The target is a bacterial aspartate-ammonia lyase.

Target sequence: MGTTGEYYVCAELCKRGYLALLTPKNNPLFDVVATSIDGSRSVSIQVKTRSIQNAQGWKLGTDISKGFAPSGLFVVLVNLKENGLPEFYIYEYRVLSERVSQVYEEFINKPKRDGTPRKEVGFRWFDEVSFNENDHSRKNNWHPIIQVLERA

Starting binder sequence: NREELRLAVDYFIAALLETGIEEAEKAAVRIYRRVGFDPAPPLRAALRAAPDNPRARRILRRYLREQ

Predicted structure:
């Protein structure tokens, strides 16, 4: 499931003139490394894939909202489509972390329909129903990654 | 879903081969082996449609040799 999105991310970067490789299976931090053709610049990418059958969006761990925010790490959210190529939303890790925290705070601070407080959960959902204008503008926008790979 | 993975892998291999980099052919073989897909059927189909496709012929030869 997740590997499917990783191959699509690699393909999109290769189509744009970069080398992209899957990391070894034991890498706990990121799934893809992309480099400029001459190898002088690189980015590390986590890939989170939403399957066609998943109506709840991307399921993320709690570390996305409260963990370390390393510079140079990106997250690509992949929305697999039944017909056609996937949709991609490209984020710097720190930006996605802040967005997911905002969405979670809104969720956890809104009472249930019966008036009782919501309980803490061990994961974070992020879904298109929560997208703001900036989130929508990230659709298929590889510029944040390309800018790093092209800087002198 | 294995069929979804197959489509993604085929798409990536096509993008790799369009780079024209010699190492892309070796990488294509390693990727197919990593995921457990047999590339021979699609490569043979491509050769039937365009018998003079040297890239498809080289990749198929490399894959069969390294089995």
């Amino acid at each position: 499931m997740g590997t499917t999105g990783e191959y699509y991310v690699c393909a999109e970067l290769c189509k744009r003139g970069y080398l992209a490789l899957l990391t070894p299976k034991n890498n706990p931090l990121f799934d893809v490394v992309a480099t400029s053709i001459d190898g002088s610049r690189s980015v590390s990418i986590q890939v989170k894939t939403r399957s066609i059958q998943n109506a709840q969006g991307w399921k993320l761990g709690t570390d996305i909202s409260k963990g370390f925010a390393p510079s140079g790490l990106f997250v690509v959210l992949v929305n697999l489509k039944e017909n056609g190529l996937p949709e991609f939303y490209i984020y710097e890790y720190r930006v996605l972390s802040e967005r997911v925290s905002q969405v979670y705070e809104e969720f956890i601070n809104k009472p249930k329909r019966d008036g009782t407080p919501r309980k803490e959960v061990g994961f974070r959902w992020f879904d298109e129903v929560s997208f703001n204008e900036n989130d929508h503008s990230r659709k298929n926008n590889w510029h944040p990654i390309i800018q790093v790979l092209e800087r002198a | 879903n294995r069929e979804e993975l197959r489509l993604a892998v085929d798409y990536f291999i096509a993008a790799l081969l369009e780079t024209g980099i010699e190492e892309a052919e070796k990488a294509a073989v390693r990727i197919y082996r990593r995921v457990g897909f047999d590339p021979a059927p699609p490569l043979r189909a491509a050769l039937r449609a365009a018998p003079d496709n040297p890239r498809a012929r080289r990749i198929l030869r490399r894959y069969l040799r390294e089995q």

Every structure and outcome here is a computational prediction, and none rests on a binding measurement.

Round 1 tries A8W, which ranks far worse than the starting design, our initial template. Ala8, on the binder's first helix, sits against target Thr4 and Tyr8. With tryptophan there, the binder cannot be placed with confidence, which suggests too little room for a bulky ring.

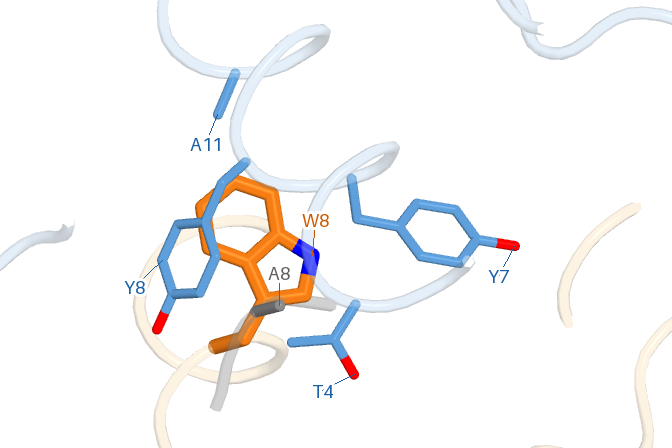
A8W laid onto the template's pose near target Thr4 and Tyr8, with the old side chain gray, the new one orange and target residues blue. Throughout, dashed lines are the polar contacts of just the one model drawn; some don't hold up in repeat predictions, and the text doesn't count them.

In round 2, L5F+F12H is predicted to be very harmful. On the first helix, Leu5 touches target Thr3, Thr4 and Tyr7, while Phe12 lies against target Tyr7, Cys10 and Ala11. The variant has no reliable placement. Added bulk at position 5 or a smaller, more polar ring at 12 could be responsible.

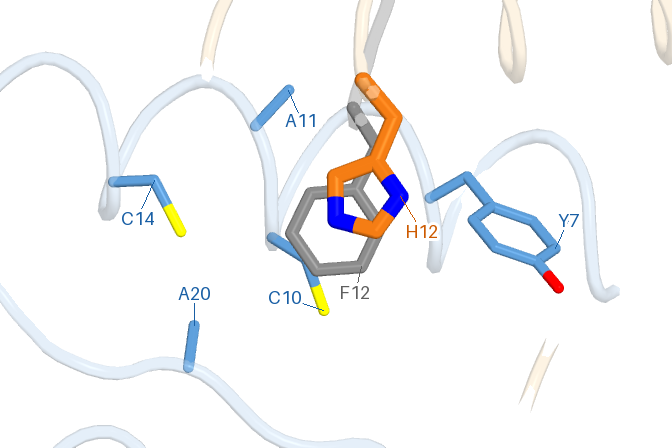
F12H beside target Tyr7, Cys10 and Ala11.

Round 3 makes F12Y, which ranks better and becomes the template. The ring keeps its contacts with target Tyr7, Cys10 and Ala11, and the added hydroxyl hydrogen-bonds to the backbone of target Ala20. Gaining a polar anchor while preserving the ring's packing probably outweighs binder Leu5 losing touch with target Thr3 and Thr4.

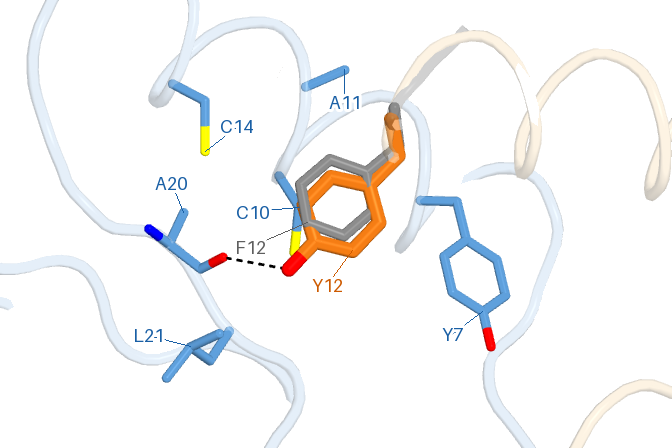
F12Y with target Tyr7, Cys10, Ala11 and Ala20.

With Y12R in round 4, predicted affinity is much lower. Tyrosine supplies both packing and the bond to target Ala20, whereas the arginine variant finds no convincing position on the target. A flexible, charged chain is presumably a poor match for this largely nonpolar patch.

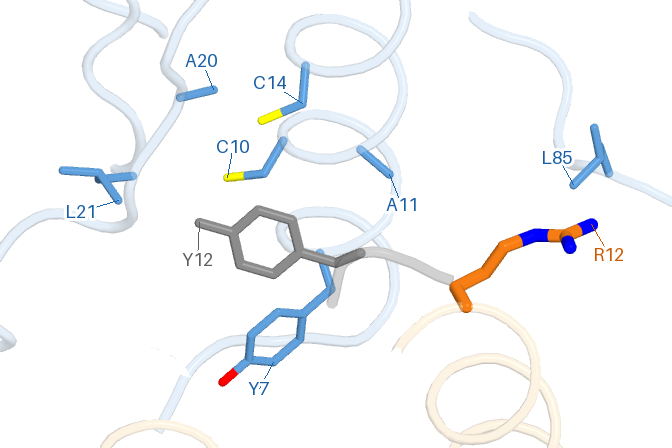
Y12R laid onto the template's pose, among target Tyr7, Cys10, Ala11 and Ala20.

Round 5 brings A27I, which is predicted to be helpful and is carried forward. Ala27, on the binder's second helix, makes no consistent contact, but isoleucine reaches Leu21 on a target strand. Binder Leu16 also gains contact with target Cys14. The larger side chain appears to extend the hydrophobic interface.

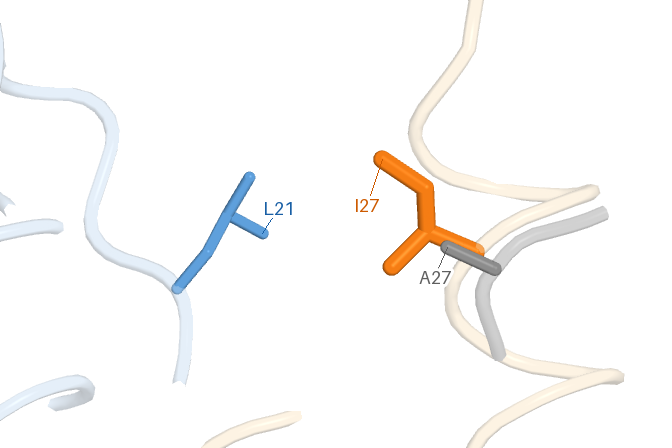
A27I next to target Leu21.

L5A+V9I, in round 6, ranks worse than the template. Binder Leu5 rests on target Tyr7, while alanine only grazes target Thr4. One helical turn along, position 9 meets that same tyrosine as either valine or isoleucine. Lost leucine packing is the likelier cause, although neither substitution is tested alone.

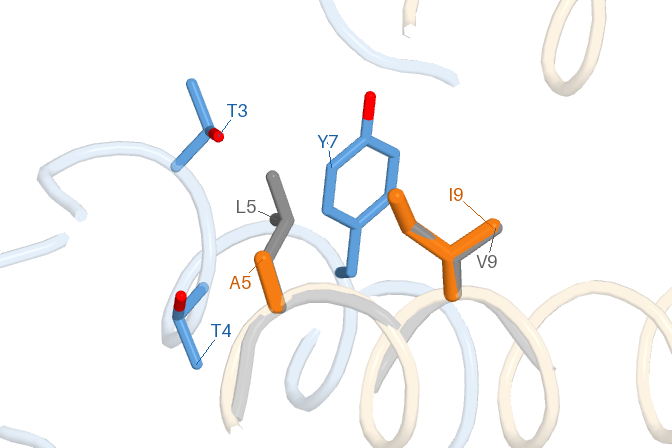
L5A+V9I with target Thr3, Thr4 and Tyr7.

Round 7 combines A15F+L16R+R34S and is predicted to be severely damaging. On the first helix, position 15 trades target Ala11 for Cys14 and Lys15, and position 16 trades packing on target Cys14 for a hydrogen bond to the target's Ala20 backbone. On the second helix, serine loses Arg34's faint contacts with target Leu22, Thr23 and Lys25. Binder Tyr11 also parts from target Lys15. The new contacts may come at the expense of a close fit, but the blame cannot be assigned to one substitution.

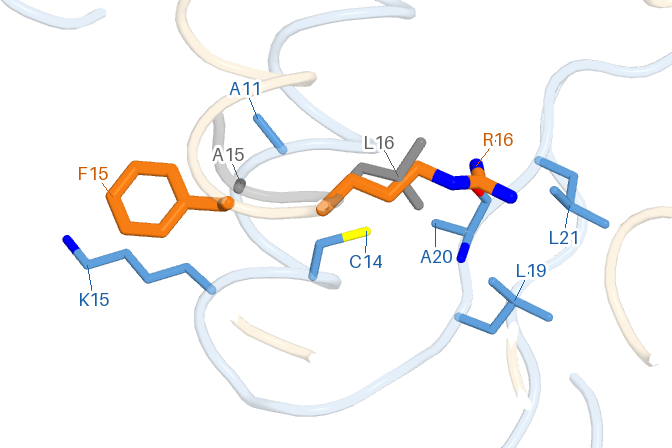
A15F+L16R near target Ala11, Cys14, Lys15 and Ala20.

Predicted affinity is higher with L7P+I31V in round 8, and both substitutions enter the template. On the second helix, Val31 settles against target Tyr7, which the larger isoleucine only brushes, and binder Arg34 gains contact with target Lys25. Binder position 7 skims target Tyr8 before and after. The contacts point toward valine as the useful change, though it is not isolated. Proline usually strains a helix, so its presence in the first helix is no evidence that it helps.

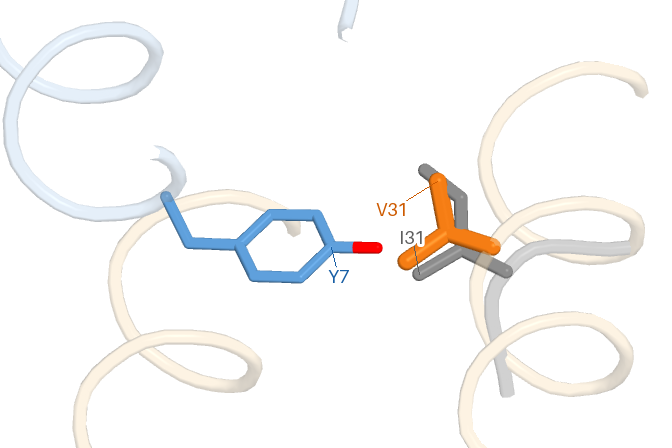
I31V beside target Tyr7.

Round 9 tests R34E, which is predicted to be harmful. Binder Arg34 lies along target Leu22 and Lys25 and hydrogen-bonds to the backbone of target Thr23. Glutamate holds none of these contacts, and binder Tyr12 loses target Cys14. Although a negative charge near lysine might look attractive, arginine's reach and hydrogen-bond donors seem to matter more.

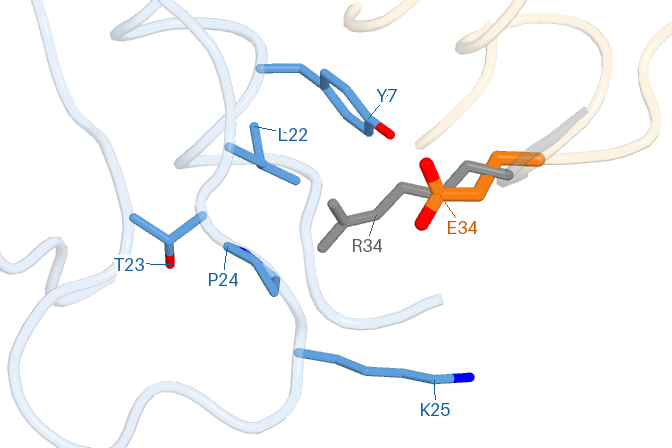
R34E with target Leu22, Thr23 and Lys25.

In round 10, L5Y+A8K+V9I ranks far worse. The original first-helix residues together cover target Thr3, Thr4, Tyr7 and Tyr8, and their replacements yield no trustworthy complex. Crowding by lysine at position 8 would agree with round 1, but the other substitutions may contribute.

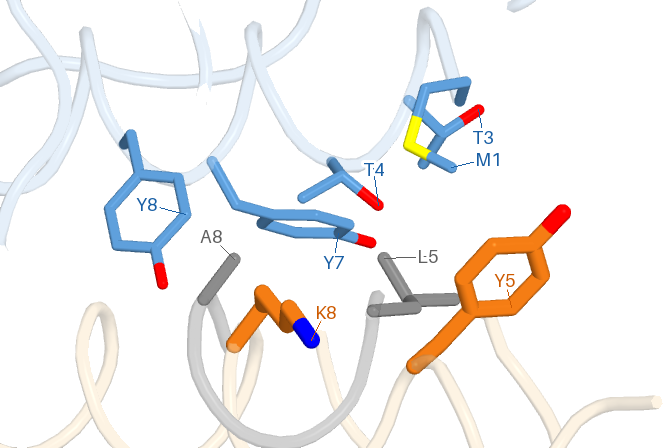
L5Y+A8K near target Thr3, Thr4, Tyr7 and Tyr8.

Round 11, N1L+A15S, lowers predicted affinity. At the binder's N terminus, leucine loses asparagine's glancing contacts with target Met1 and Thr4. Ser15 keeps target Ala11 but exchanges Lys15 for Cys14, while binder Tyr11 gains packing against target Glu12. A hydroxyl may be costly to bury at position 15, though the contacts offer no clear explanation.

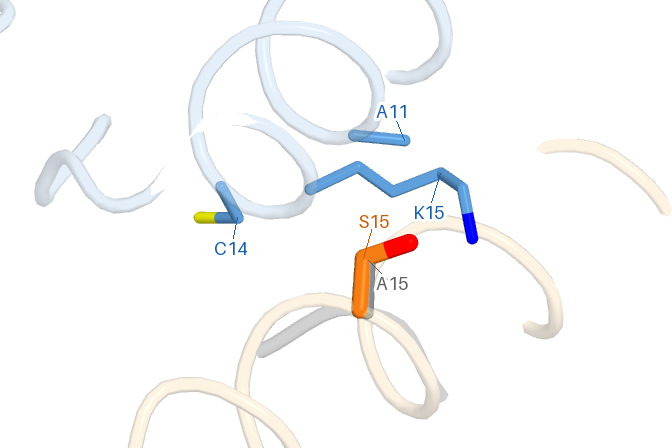
A15S with target Ala11, Cys14 and Lys15.

Round 12 repeats Y12R on the current template, and it again ranks far worse. This time arginine is placed against target Tyr7, Cys10 and Ala11, and even bonds to the Ala20 backbone. However, target Cys14 loses contact with binder positions 12 and 19 while gaining Ala15, and binder Arg34 leaves target Lys25. The hydrogen bond alone thus seems insufficient without a flat, uncharged ring.

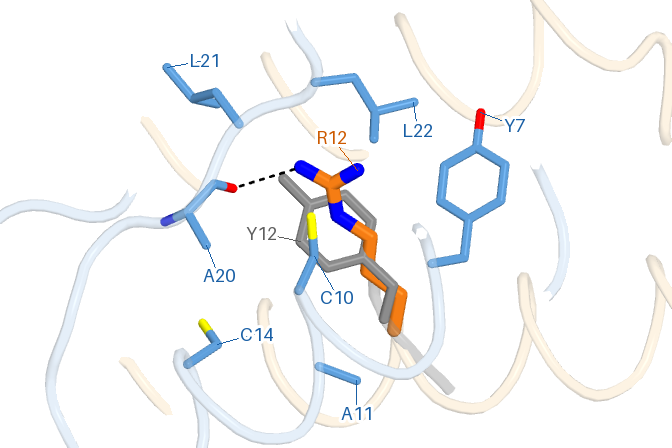
Y12R among target Tyr7, Cys10, Ala11, Cys14 and Ala20.

A40V+A45S+P54E, in round 13, is predicted to be advantageous and becomes the template. Positions 40 and 45 lie on the binder's third helix and 54 on its fourth. None contacts the target consistently before or after, so the contacts do not explain the gain. An effect on the binder's own fold is one possibility.

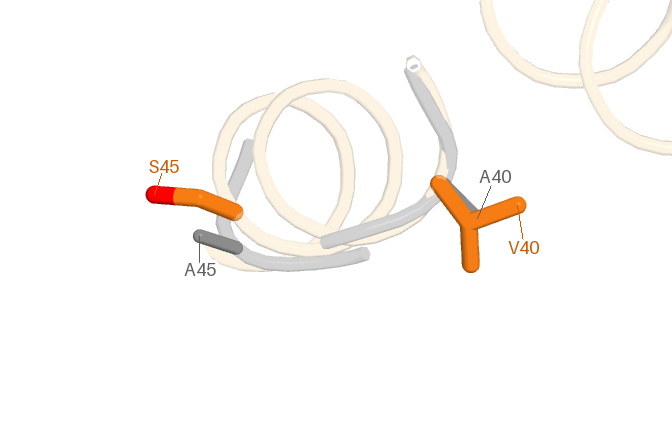
A40V+A45S, with no target residue close enough to be drawn.

In round 14, E4T is predicted to be harmless, ranking about level with the template, which stays unchanged. Glu4, early in the first helix, leans on target Met1, whereas threonine lightly touches target Thr4. That contact with the target's terminus appears dispensable.

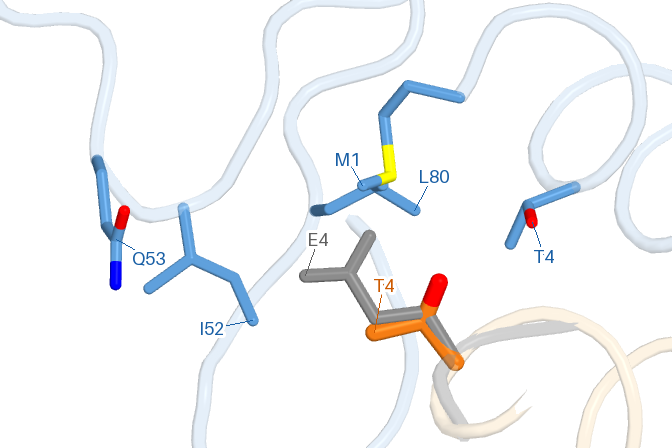
E4T near target Met1 and Thr4.

Round 15 introduces E4A+A8S+Y11F, and predicted affinity falls sharply. In the template's first helix, Glu4 meets target Met1, and Ala8 meets target Thr4 and Tyr8. Binder Tyr11 nestles among target Tyr8, Ala11, Lys15 and Leu85 and hydrogen-bonds to Glu12. No dependable arrangement emerges for the variant. Phenylalanine cannot make that bond, and serine adds polarity at a seemingly tight site, so either could be at fault. Round 14 makes position 4 a weaker suspect.

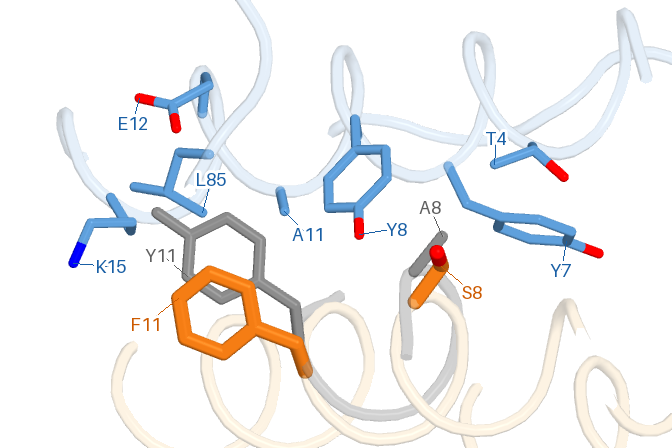
A8S+Y11F laid onto the template's pose, with target Thr4, Tyr8, Glu12, Lys15 and Leu85.

In round 16, T19Y+I27L+R34S is predicted to be strongly damaging. On the first helix, Tyr19 keeps threonine's contact with target Cys14, adds Gly17 and Ile37, and hydrogen-bonds to the target backbone at Gly17, Tyr18 and Leu19. Meanwhile, binder Leu27 only skims target Leu19 and Leu21, and binder Ile21 loses target Leu19. Ser34 gives up arginine's hold on target Leu22, Thr23 and Lys25, merely grazing Tyr7. These losses plausibly outweigh the new bonds, leaving the value of T19Y alone unknown.

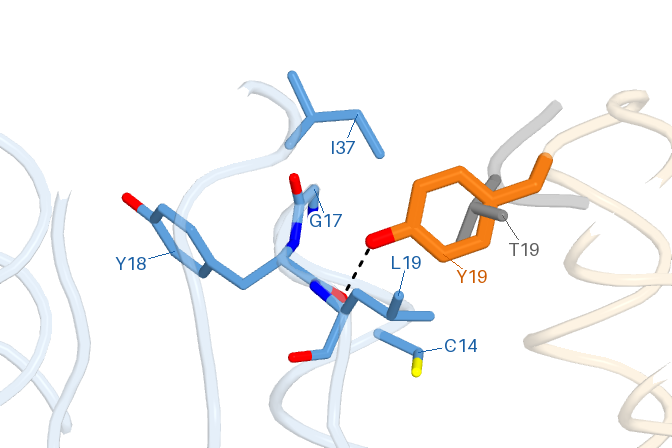
T19Y with target Cys14, Gly17, Tyr18, Leu19 and Ile37.

The best design overall is the template from round 13, carrying L7P+F12Y+A27I+I31V+A40V+A45S+P54E. It ranks far better than the start, and its interface is predicted with confidence.

Final binder sequence: NREELRPAVDYYIAALLETGIEEAEKIAVRVYRRVGFDPVPPLRSALRAAPDNERARRILRRYLREQ

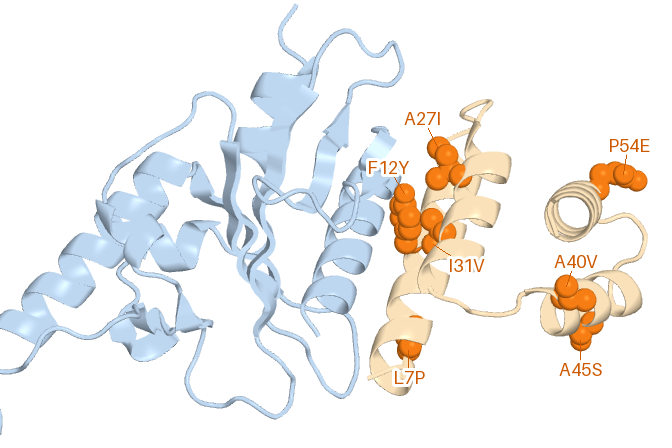
The whole final complex, with the target pale blue, the binder pale orange and side chains that differ from the start as orange spheres.

Against this target, the predictions favor a binder whose first helix lays two tyrosines on the target helix. Binder Tyr12 has the clearest support, combining ring packing with a hydrogen bond to the target's Ala20 backbone. Binder Tyr11 bonds to target Glu12, though it is never changed alone. Around them, the preferred designs keep small alanines at 8 and 15 and aliphatic residues at 5, 9 and 16.

On the second helix, the predictions favor isoleucine at 27 against target Leu21 and arginine at 34 reaching the target's Thr23 backbone, with valines at 31 and 35 helping to cover target Tyr7. They disfavor a bulky residue at 8, arginine at 12 and glutamate at 34. Combinations that replace Leu5 or Ala15, or shorten Arg34 to serine, also rank worse, even when they add contacts elsewhere.